Q: What surface does the nanobody cover on this target, a polyhydroxyalkanoic acid system protein from Gammaproteobacteria?
The target sequence: MSQISVERSHSLGLETARAKVGALAEKLTRDYGVECRWEGDTLQFSRTGVDGRIEVGEDKVRVDATLGFFFSALSSQIEHEIEKKLDKALQA
The starting nanobody: QVQLQESGGGLVQAGGSLRLSCAASGSIPAEFSLTWYRQAPGKQREWVATMVIEDFKLYASSVEGRFTLSRDNAKNTVYLQMNSLKPEDTAVYYCNLLTRRGDYWGQGTQVTVSS

Structure prediction before any mutation:
């Protein structure tokens, strides 16, 4: 099991950041078949072999993901993709 | 017991295309990871691309947009379509199949890109 943790600060405020993360969630569903579900201001996401969450706050967003056996060799590549997509989503 | 055979390598001019095949002798399980690596003489083996559970694909930045993974379930084969080839793509290409029972390697196939 590999763990990924990524955090980014932002100045969007909670409502806007949540909307941006929601748009990212729709893209993840389309591109990677990830199922997404909101629980408060935390977006839960999962697919076979990948489970995680995106916690949205007033001035930061945190992504935590757990990778199964078949994804573990890709952990650094997946982390890089998460960082890239999050940076894009949080552009002011 | 799974045996892998790579094929499709050869000599091609820069800008050309090749399609590599990684054929499995048995059924590829529903849960798997198949990775292409490459190794030039005197260099460390380099990750090229990985397919996980047939529908998740990730590529090295040096090949993204030029190389594409696909699968033919009827033939138990994963393909690496390589377009816009460059001399720096010259290497022996290996496929690795990771399953719950272990990982399996092919023998490699030579790709040579001339300028």
């Amino acid at each position: 099991m590999s763990q990924i943790s990524v955090e980014r600060s932002h100045s969007l405020g909670l409502e806007t950041a949540r909307a941006k993360v929601g748009a990212l969630a729709e893209k993840l569903t389309r591109d990677y078949g990830v199922e997404c579900r909101w629980e408060g201001d935390t977006l839960q996401f999962s697919r076979t072999g990948v489970d995680g969450r995106i916690e949205v706050g007033e001035d930061k967003v945190r992504v935590d993901a757990t990778l199964g056996f078949f994804f573990s060799a890709l952990s650094s590549q997946i982390e890089h993709e998460i960082e890239k997509k999050l940076d894009k989503a949080l552009q002011a | 017991q799974v045996q892998l055979q790579e094929s499709g390598g050869g000599l091609v001019q820069a800008g050309g295309s090749l399609r590599l095949s990684c054929a499995a002798s048995g059924s590829i399980p529903a849960e798997f990871s198949l990775t292409w690596y490459r190794q030039a003489p005197g260099k460390q083996r380099e990750w090229v691309a990985t397919m996980v559970i047939e529908d998740f694909k990730l590529y090295a930045s040096s090949v993204e947009g030029r190389f594409t993974l696909s699968r033919d379930n009827a033939k138990n084969t994963v393909y690496l379509q390589m377009n816009s080839l460059k001399p720096e793509d010259t290497a022996v290409y290996y496929c690795n199949l990771l399953t719950r029972r272990g990982d399996y390697w092919g023998q490699g196939t030579q790709v040579t890109v001339s300028s």

A: A mostly helical patch. The target's Phe69, Phe70, Phe71, Leu74 and Ile78 form a hydrophobic surface, with its Tyr32, Arg47, Gln77 and Glu81 nearby. Numbering runs sequentially along each chain rather than by an antibody scheme, and every mutation is in the nanobody. All structures and binding outcomes here are computed predictions, not measurements.

Q: What does F56P do? Phe56, in CDR2, rests against the target's Tyr32 and Phe71.

A: The model finds it about as likely to bind, so the starting design stays. Proline loses the target's Tyr32 but keeps Phe71 and meets Arg47, while the binder's Ile53 and Leu58 gain contacts with the target's Phe70 and Phe71, respectively. These may offset the lost aromatic ring.

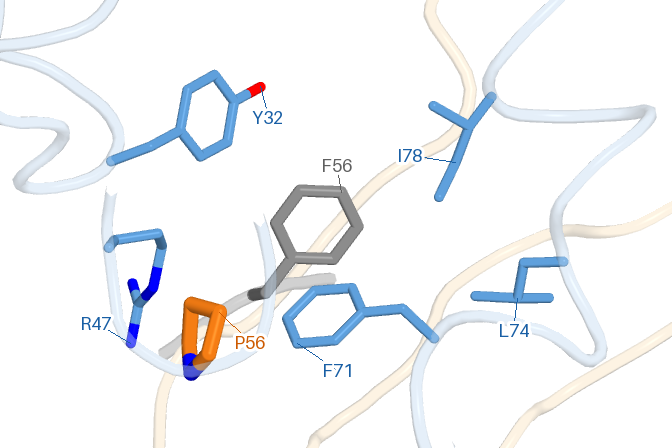
F56P near the target's Tyr32, Arg47 and Phe71, with the old side chain gray, the new one orange and target residues blue. Throughout, dashed lines are the polar contacts of just the one model drawn; the text goes by what most predictions agree on, which may be fewer bonds.

Q: And F56D, at that same spot between the aromatic rings?

A: That variant is less likely to bind, by the model, and has no reliable placement. A carboxylate is probably costly to bury against aromatic rings, even with the target's Arg47 nearby.

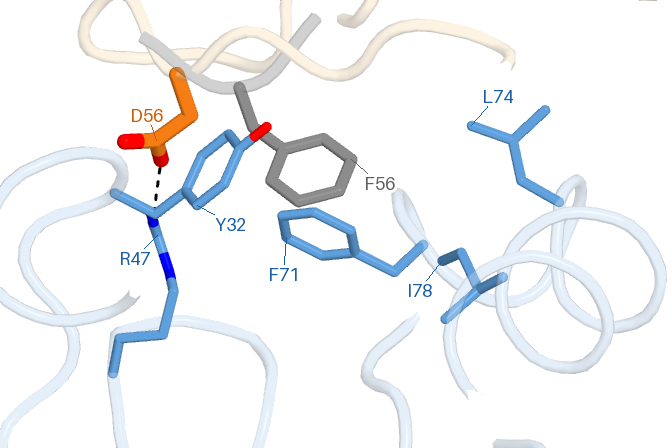
F56D beside the target's Tyr32, Arg47 and Phe71.

Q: What about F32M/F56N/L58G? Besides Phe56, this replaces CDR1's Phe32, which grazes the target's Phe70, and CDR2's Leu58, which lies against its Gln77 and Ile78.

A: Predicted binding becomes far less likely, and the docking is uncertain. Removing two hydrophobic CDR2 contacts is a plausible cause, though the three mutations cannot be separated.

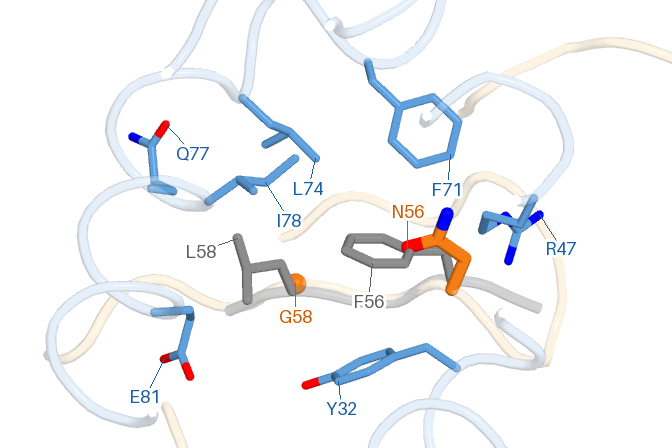
F56N/L58G laid onto the earlier pose, near the target's Phe71, Gln77 and Ile78.

Q: How does F56R fare in place of the ring touching the target's Tyr32 and Phe71?

A: The model rates it less likely to bind and cannot place it with confidence. With both charges disfavored and proline tolerated, the site seems to prefer a nonpolar side chain.

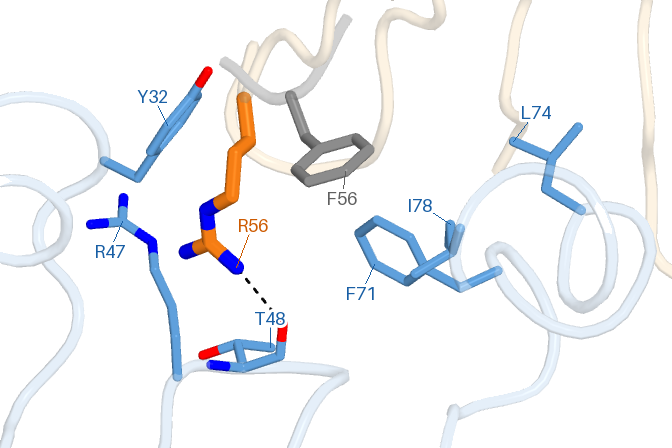
F56R with the target's Tyr32, Arg47 and Phe71.

Q: Take F32K alone, where the binder's Phe32 only brushes the target's Phe70.

A: This is more likely to bind, by the model, and becomes the best design so far. Lysine also just brushes Phe70, so local contacts do not explain the gain. Elsewhere, framework Glu64 forms a salt bridge with the target's Lys84.

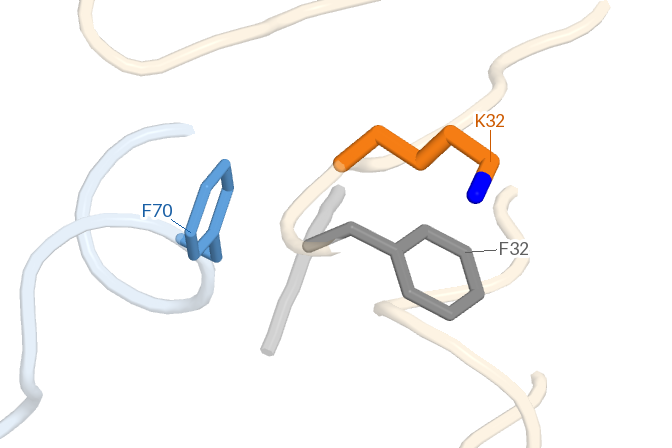
F32K next to the target's Phe70.

Q: With Lys32 carried forward, what of T50L/D55F/F56Y in CDR2? Thr50 touches the target's Leu74, Asp55 forms a salt bridge with its Arg47, and Phe56 now meets its Tyr32, Arg47 and Phe71.

A: The modelled chance of binding drops sharply, leaving no dependable pose. Phenylalanine cannot keep the salt bridge, and leucine may crowd position 50, but neither is isolated.

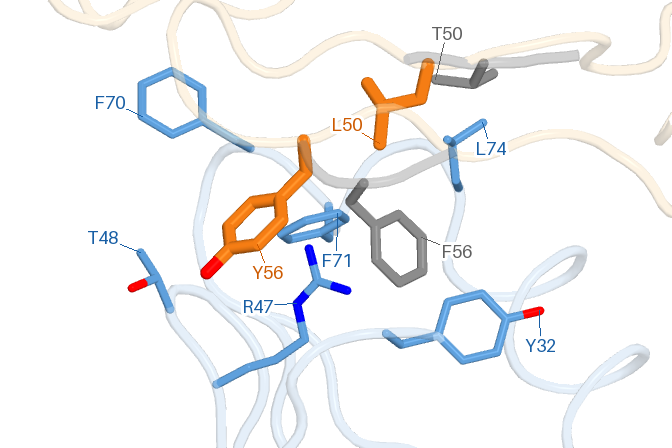
F56Y/T50L among the target's Tyr32, Arg47, Phe71 and Leu74.

Q: What happens with T99Y? In CDR3, Thr99 makes slight contact with the target's Phe69 and Phe70.

A: It is far less likely to bind, by the model, with no settled position on the target. A bulky ring may not fit here, or may reshape the loop.

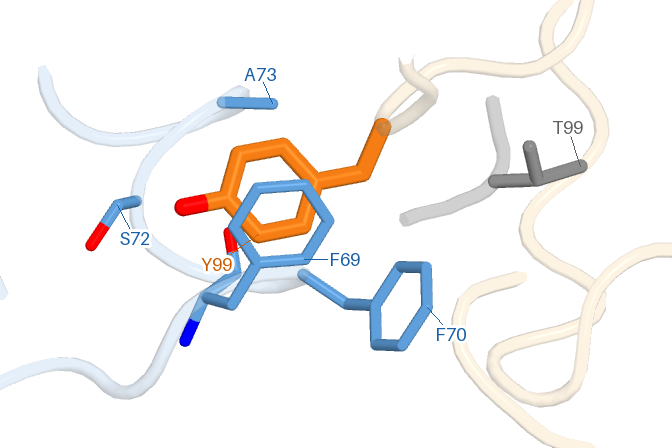
T99Y laid onto the earlier pose, by the target's Phe69 and Phe70.

Q: And S33N/V52I/I53L? CDR1's Ser33 now only skims the target's Phe70, CDR2's Val52 contacts Phe70 and Phe71, and Ile53 contacts Phe70.

A: The model judges it more likely to bind, making it the best design so far. Asn33 lies against the target's Phe70 and hydrogen-bonds to its backbone. Ile52 additionally reaches the target's Leu74, and Leu53 its Phe71, although the binder's Leu98 loses Phe70. Fuller packing plus a hydrogen bond probably helps, with the credit belonging to the set.

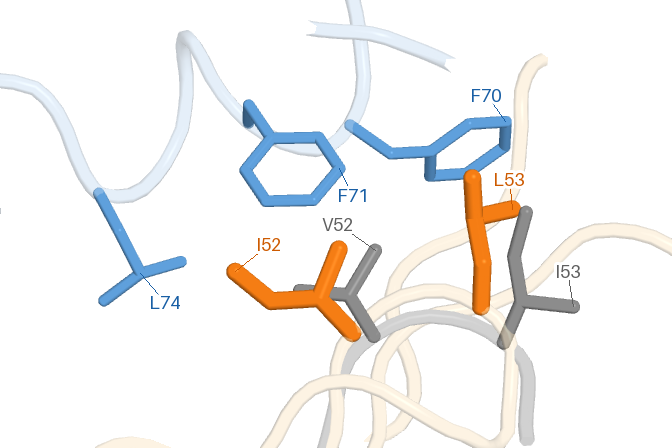
V52I/I53L against the target's Phe70, Phe71 and Leu74.

Q: From that design, what does K32Y/N33G/I52G give? Lys32 grazes the target's Phe70, Asn33 bonds to its backbone, and Ile52 spans Phe70, Phe71 and Leu74.

A: Binding is predicted to be much less likely, and no clear arrangement emerges. The glycines remove side chains that supplied a hydrogen bond and hydrophobic packing, and may also loosen the loops.

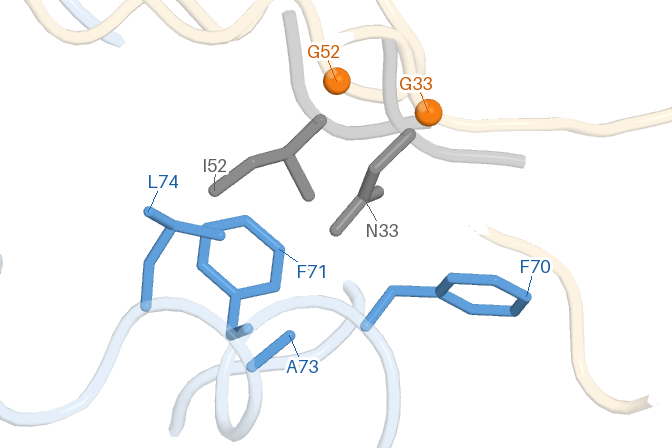
I52G/N33G laid onto the earlier pose, near the target's Phe70, Phe71 and Leu74.

Q: How about T50F/L58N/R100V? Thr50 meets the target's Leu74, Leu58 now touches its Leu74 and Glu81, and CDR3's Arg100 leans on its Phe69 and Phe70.

A: By the model, this variant is far less likely to bind, and its placement is unreliable. Crowding at 50 or added polarity at 58 could each be responsible.

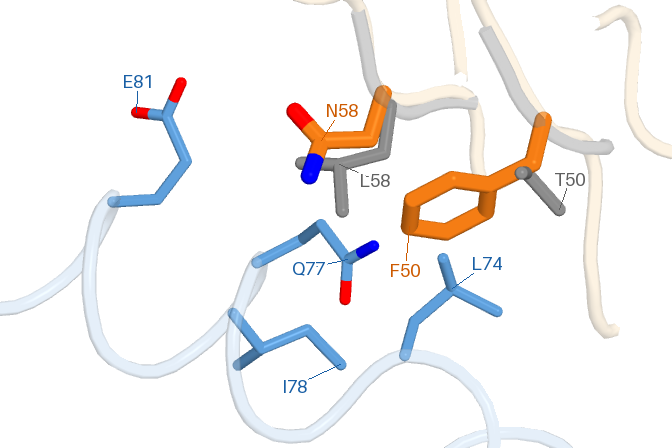
L58N/T50F laid onto the earlier pose, along the target's Leu74, Gln77 and Glu81.

Q: What about T50R/D55R/Y59Q? Thr50 contacts the target's Leu74, Asp55 pairs with its Arg47, and CDR2's Tyr59 lightly touches its Glu81.

A: The predicted likelihood of binding falls steeply, with no trustworthy complex. Arginine at 55 would face a like charge, and at 50 would bring bulk and charge to a hydrophobic spot. Either might contribute.

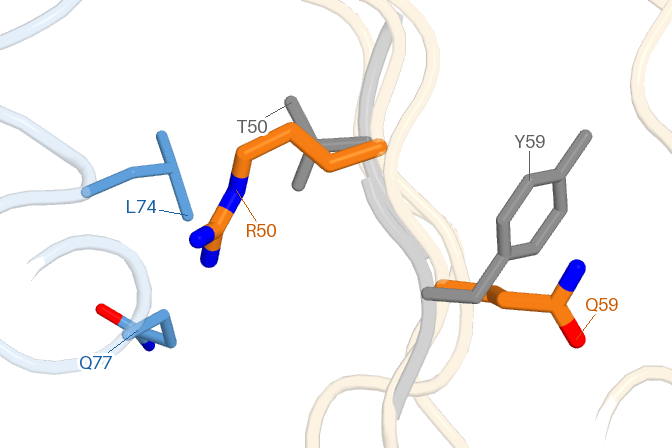
T50R/Y59Q laid onto the earlier pose, beside the target's Leu74 and Gln77.

Q: Does R100D matter, given that Arg100 lies against the target's Phe69 and Phe70?

A: The model's chance of binding is essentially unchanged, and the best design so far keeps arginine. Aspartate only grazes the two rings, which suggests that this contact contributes little.

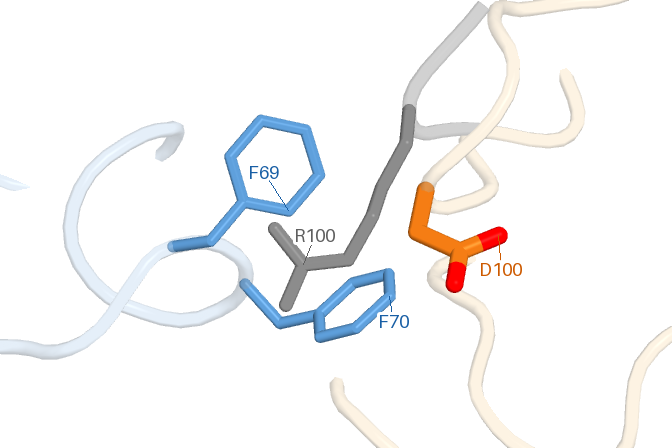
R100D by the target's Phe69 and Phe70.

Q: And L58G by itself, where leucine touches the target's Leu74 and Glu81?

A: That makes binding far less likely, by the model, and leaves the pose in doubt. This time the loss traces to one position. Leucine probably supplies important packing against the helix, though glycine could also destabilize the binder locally.

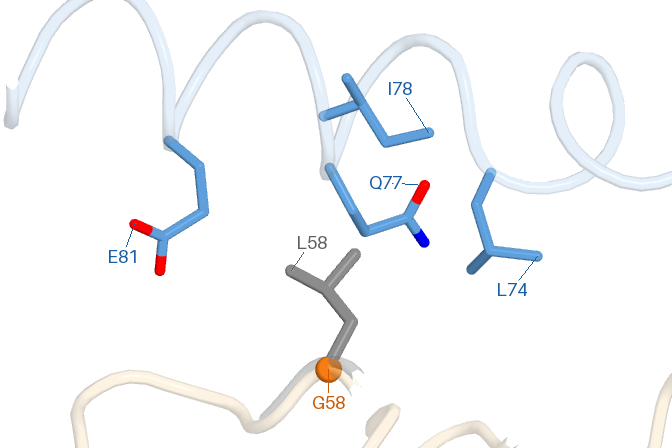
L58G laid onto the earlier pose, facing the target's Leu74, Ile78 and Glu81.

Q: What comes of N33S/L53I/F56Y? Asn33 bonds to the target's Phe70 backbone, Leu53 covers its Phe70 and Phe71, and Phe56 touches its Tyr32 and Phe71.

A: The model considers it much less likely to bind and finds no convincing fit. Two mutations restore starting residues, presumably giving up the hydrogen bond and some packing. Tyrosine's hydroxyl may also suit position 56 poorly, but it is never tested alone.

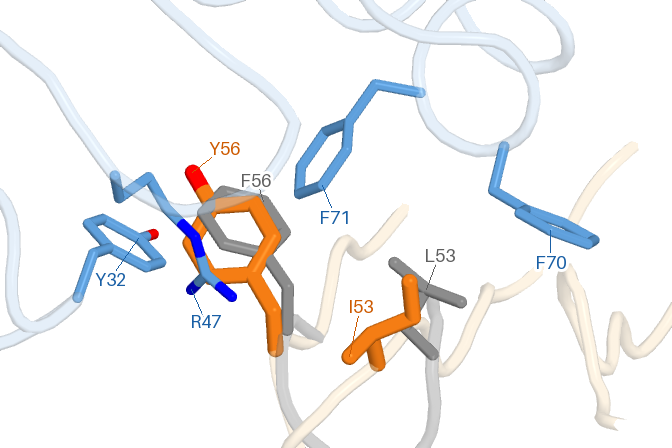
F56Y/L53I laid onto the earlier pose, near the target's Tyr32, Phe70 and Phe71.

Q: And N33W/I52M/D55W? Asn33 and Ile52 sit against the target's Phe70, Ile52 also meets its Phe71 and Leu74, and Asp55 pairs with its Arg47.

A: Here binding is far less likely, by the model, with the docking unresolved. The tryptophans may be too large, and they replace the residues that made a hydrogen bond and a salt bridge.

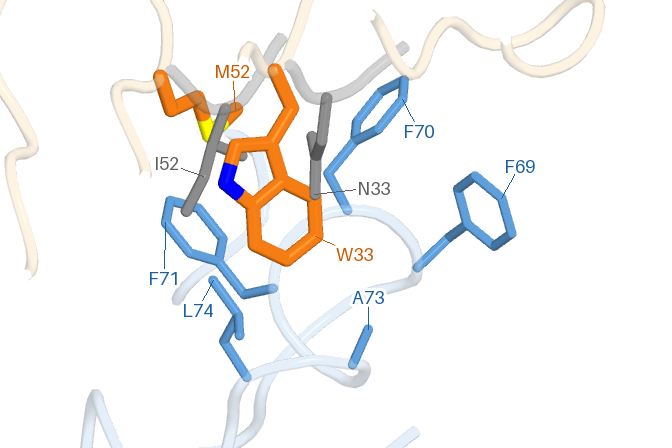
N33W/I52M around the target's Phe70, Phe71 and Leu74.

Q: How does N33Q/I52A/E54D do? Asn33 holds the target's Phe70 backbone, Ile52 spans its Phe70, Phe71 and Leu74, and CDR2's Glu54 has no steady contact.

A: It comes out less likely to bind in the model. Gln33 keeps the hydrogen bond, Asp54 takes over the salt bridge to the target's Arg47 from Asp55, and the binder's Leu98 regains Phe70. However, Ala52 reaches only the target's Phe71, and framework Trp47 loses the target's Leu74. Thinner hydrophobic packing is the likeliest explanation.

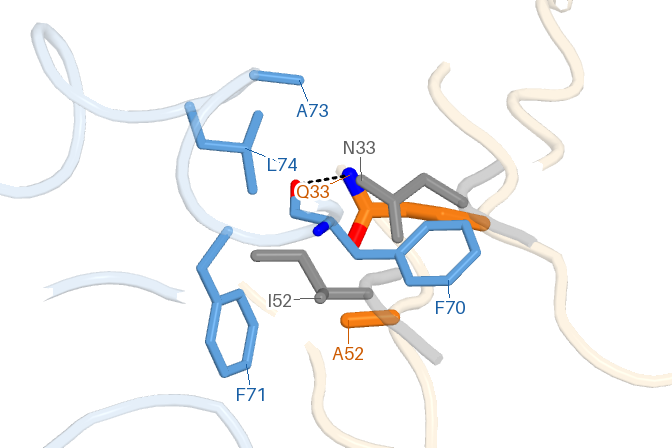
N33Q/I52A with the target's Phe70, Phe71 and Leu74.

Q: What does T50A do, where Thr50 rests on the target's Leu74?

A: The model makes it more likely to bind, so it becomes the best design so far. Alanine still touches Leu74, and the contacts alone do not explain the gain. A small side chain without a hydroxyl may fit more easily, consistent with the losses in every variant carrying a larger residue here.

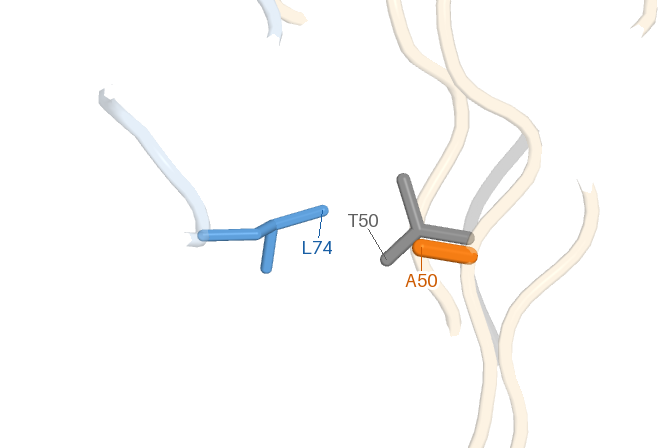
T50A against the target's Leu74.

Q: Which design is best overall?

A: The one carrying F32K/S33N/T50A/V52I/I53L. By the model, it is far more likely to bind than the start, and its interface is confidently predicted.
Its sequence: QVQLQESGGGLVQAGGSLRLSCAASGSIPAEKNLTWYRQAPGKQREWVAAMILEDFKLYASSVEGRFTLSRDNAKNTVYLQMNSLKPEDTAVYYCNLLTRRGDYWGQGTQVTVSS

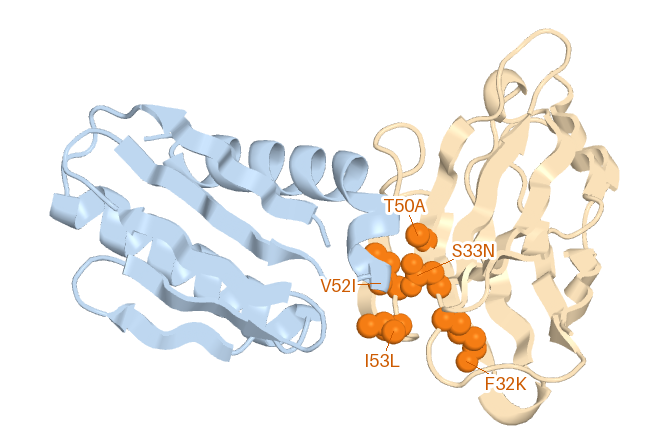
The final complex, with the target pale blue, the binder pale orange and side chains that differ from the start as orange spheres.

Q: What does this target want from a binder?

A: The predictions favor close hydrophobic cover of the target's Phe70, Phe71 and Leu74. On the binder, that means Ile52 and Leu53, a nonpolar residue at 56 and a small one at 50, with Leu58 and Trp47 lying along the target's helix. They also favor an amide at 33 that can reach the target's Phe70 backbone, although the evidence for 33, 52 and 53 comes only from combined mutations.

Polar contacts complete the predicted interface: the binder's Asp55 pairs with the target's Arg47, and its Ser61 and Glu64 engage the target's Lys84. Lysine is favored over phenylalanine at binder position 32 for unclear reasons, while position 100 tolerates either charge.

The clearest things to avoid are a charge at 56, glycine at 58 and tyrosine at 99. Less directly, the predictions argue against bulk at 50, shrinking 52 and giving up the acidic partner for the target's Arg47.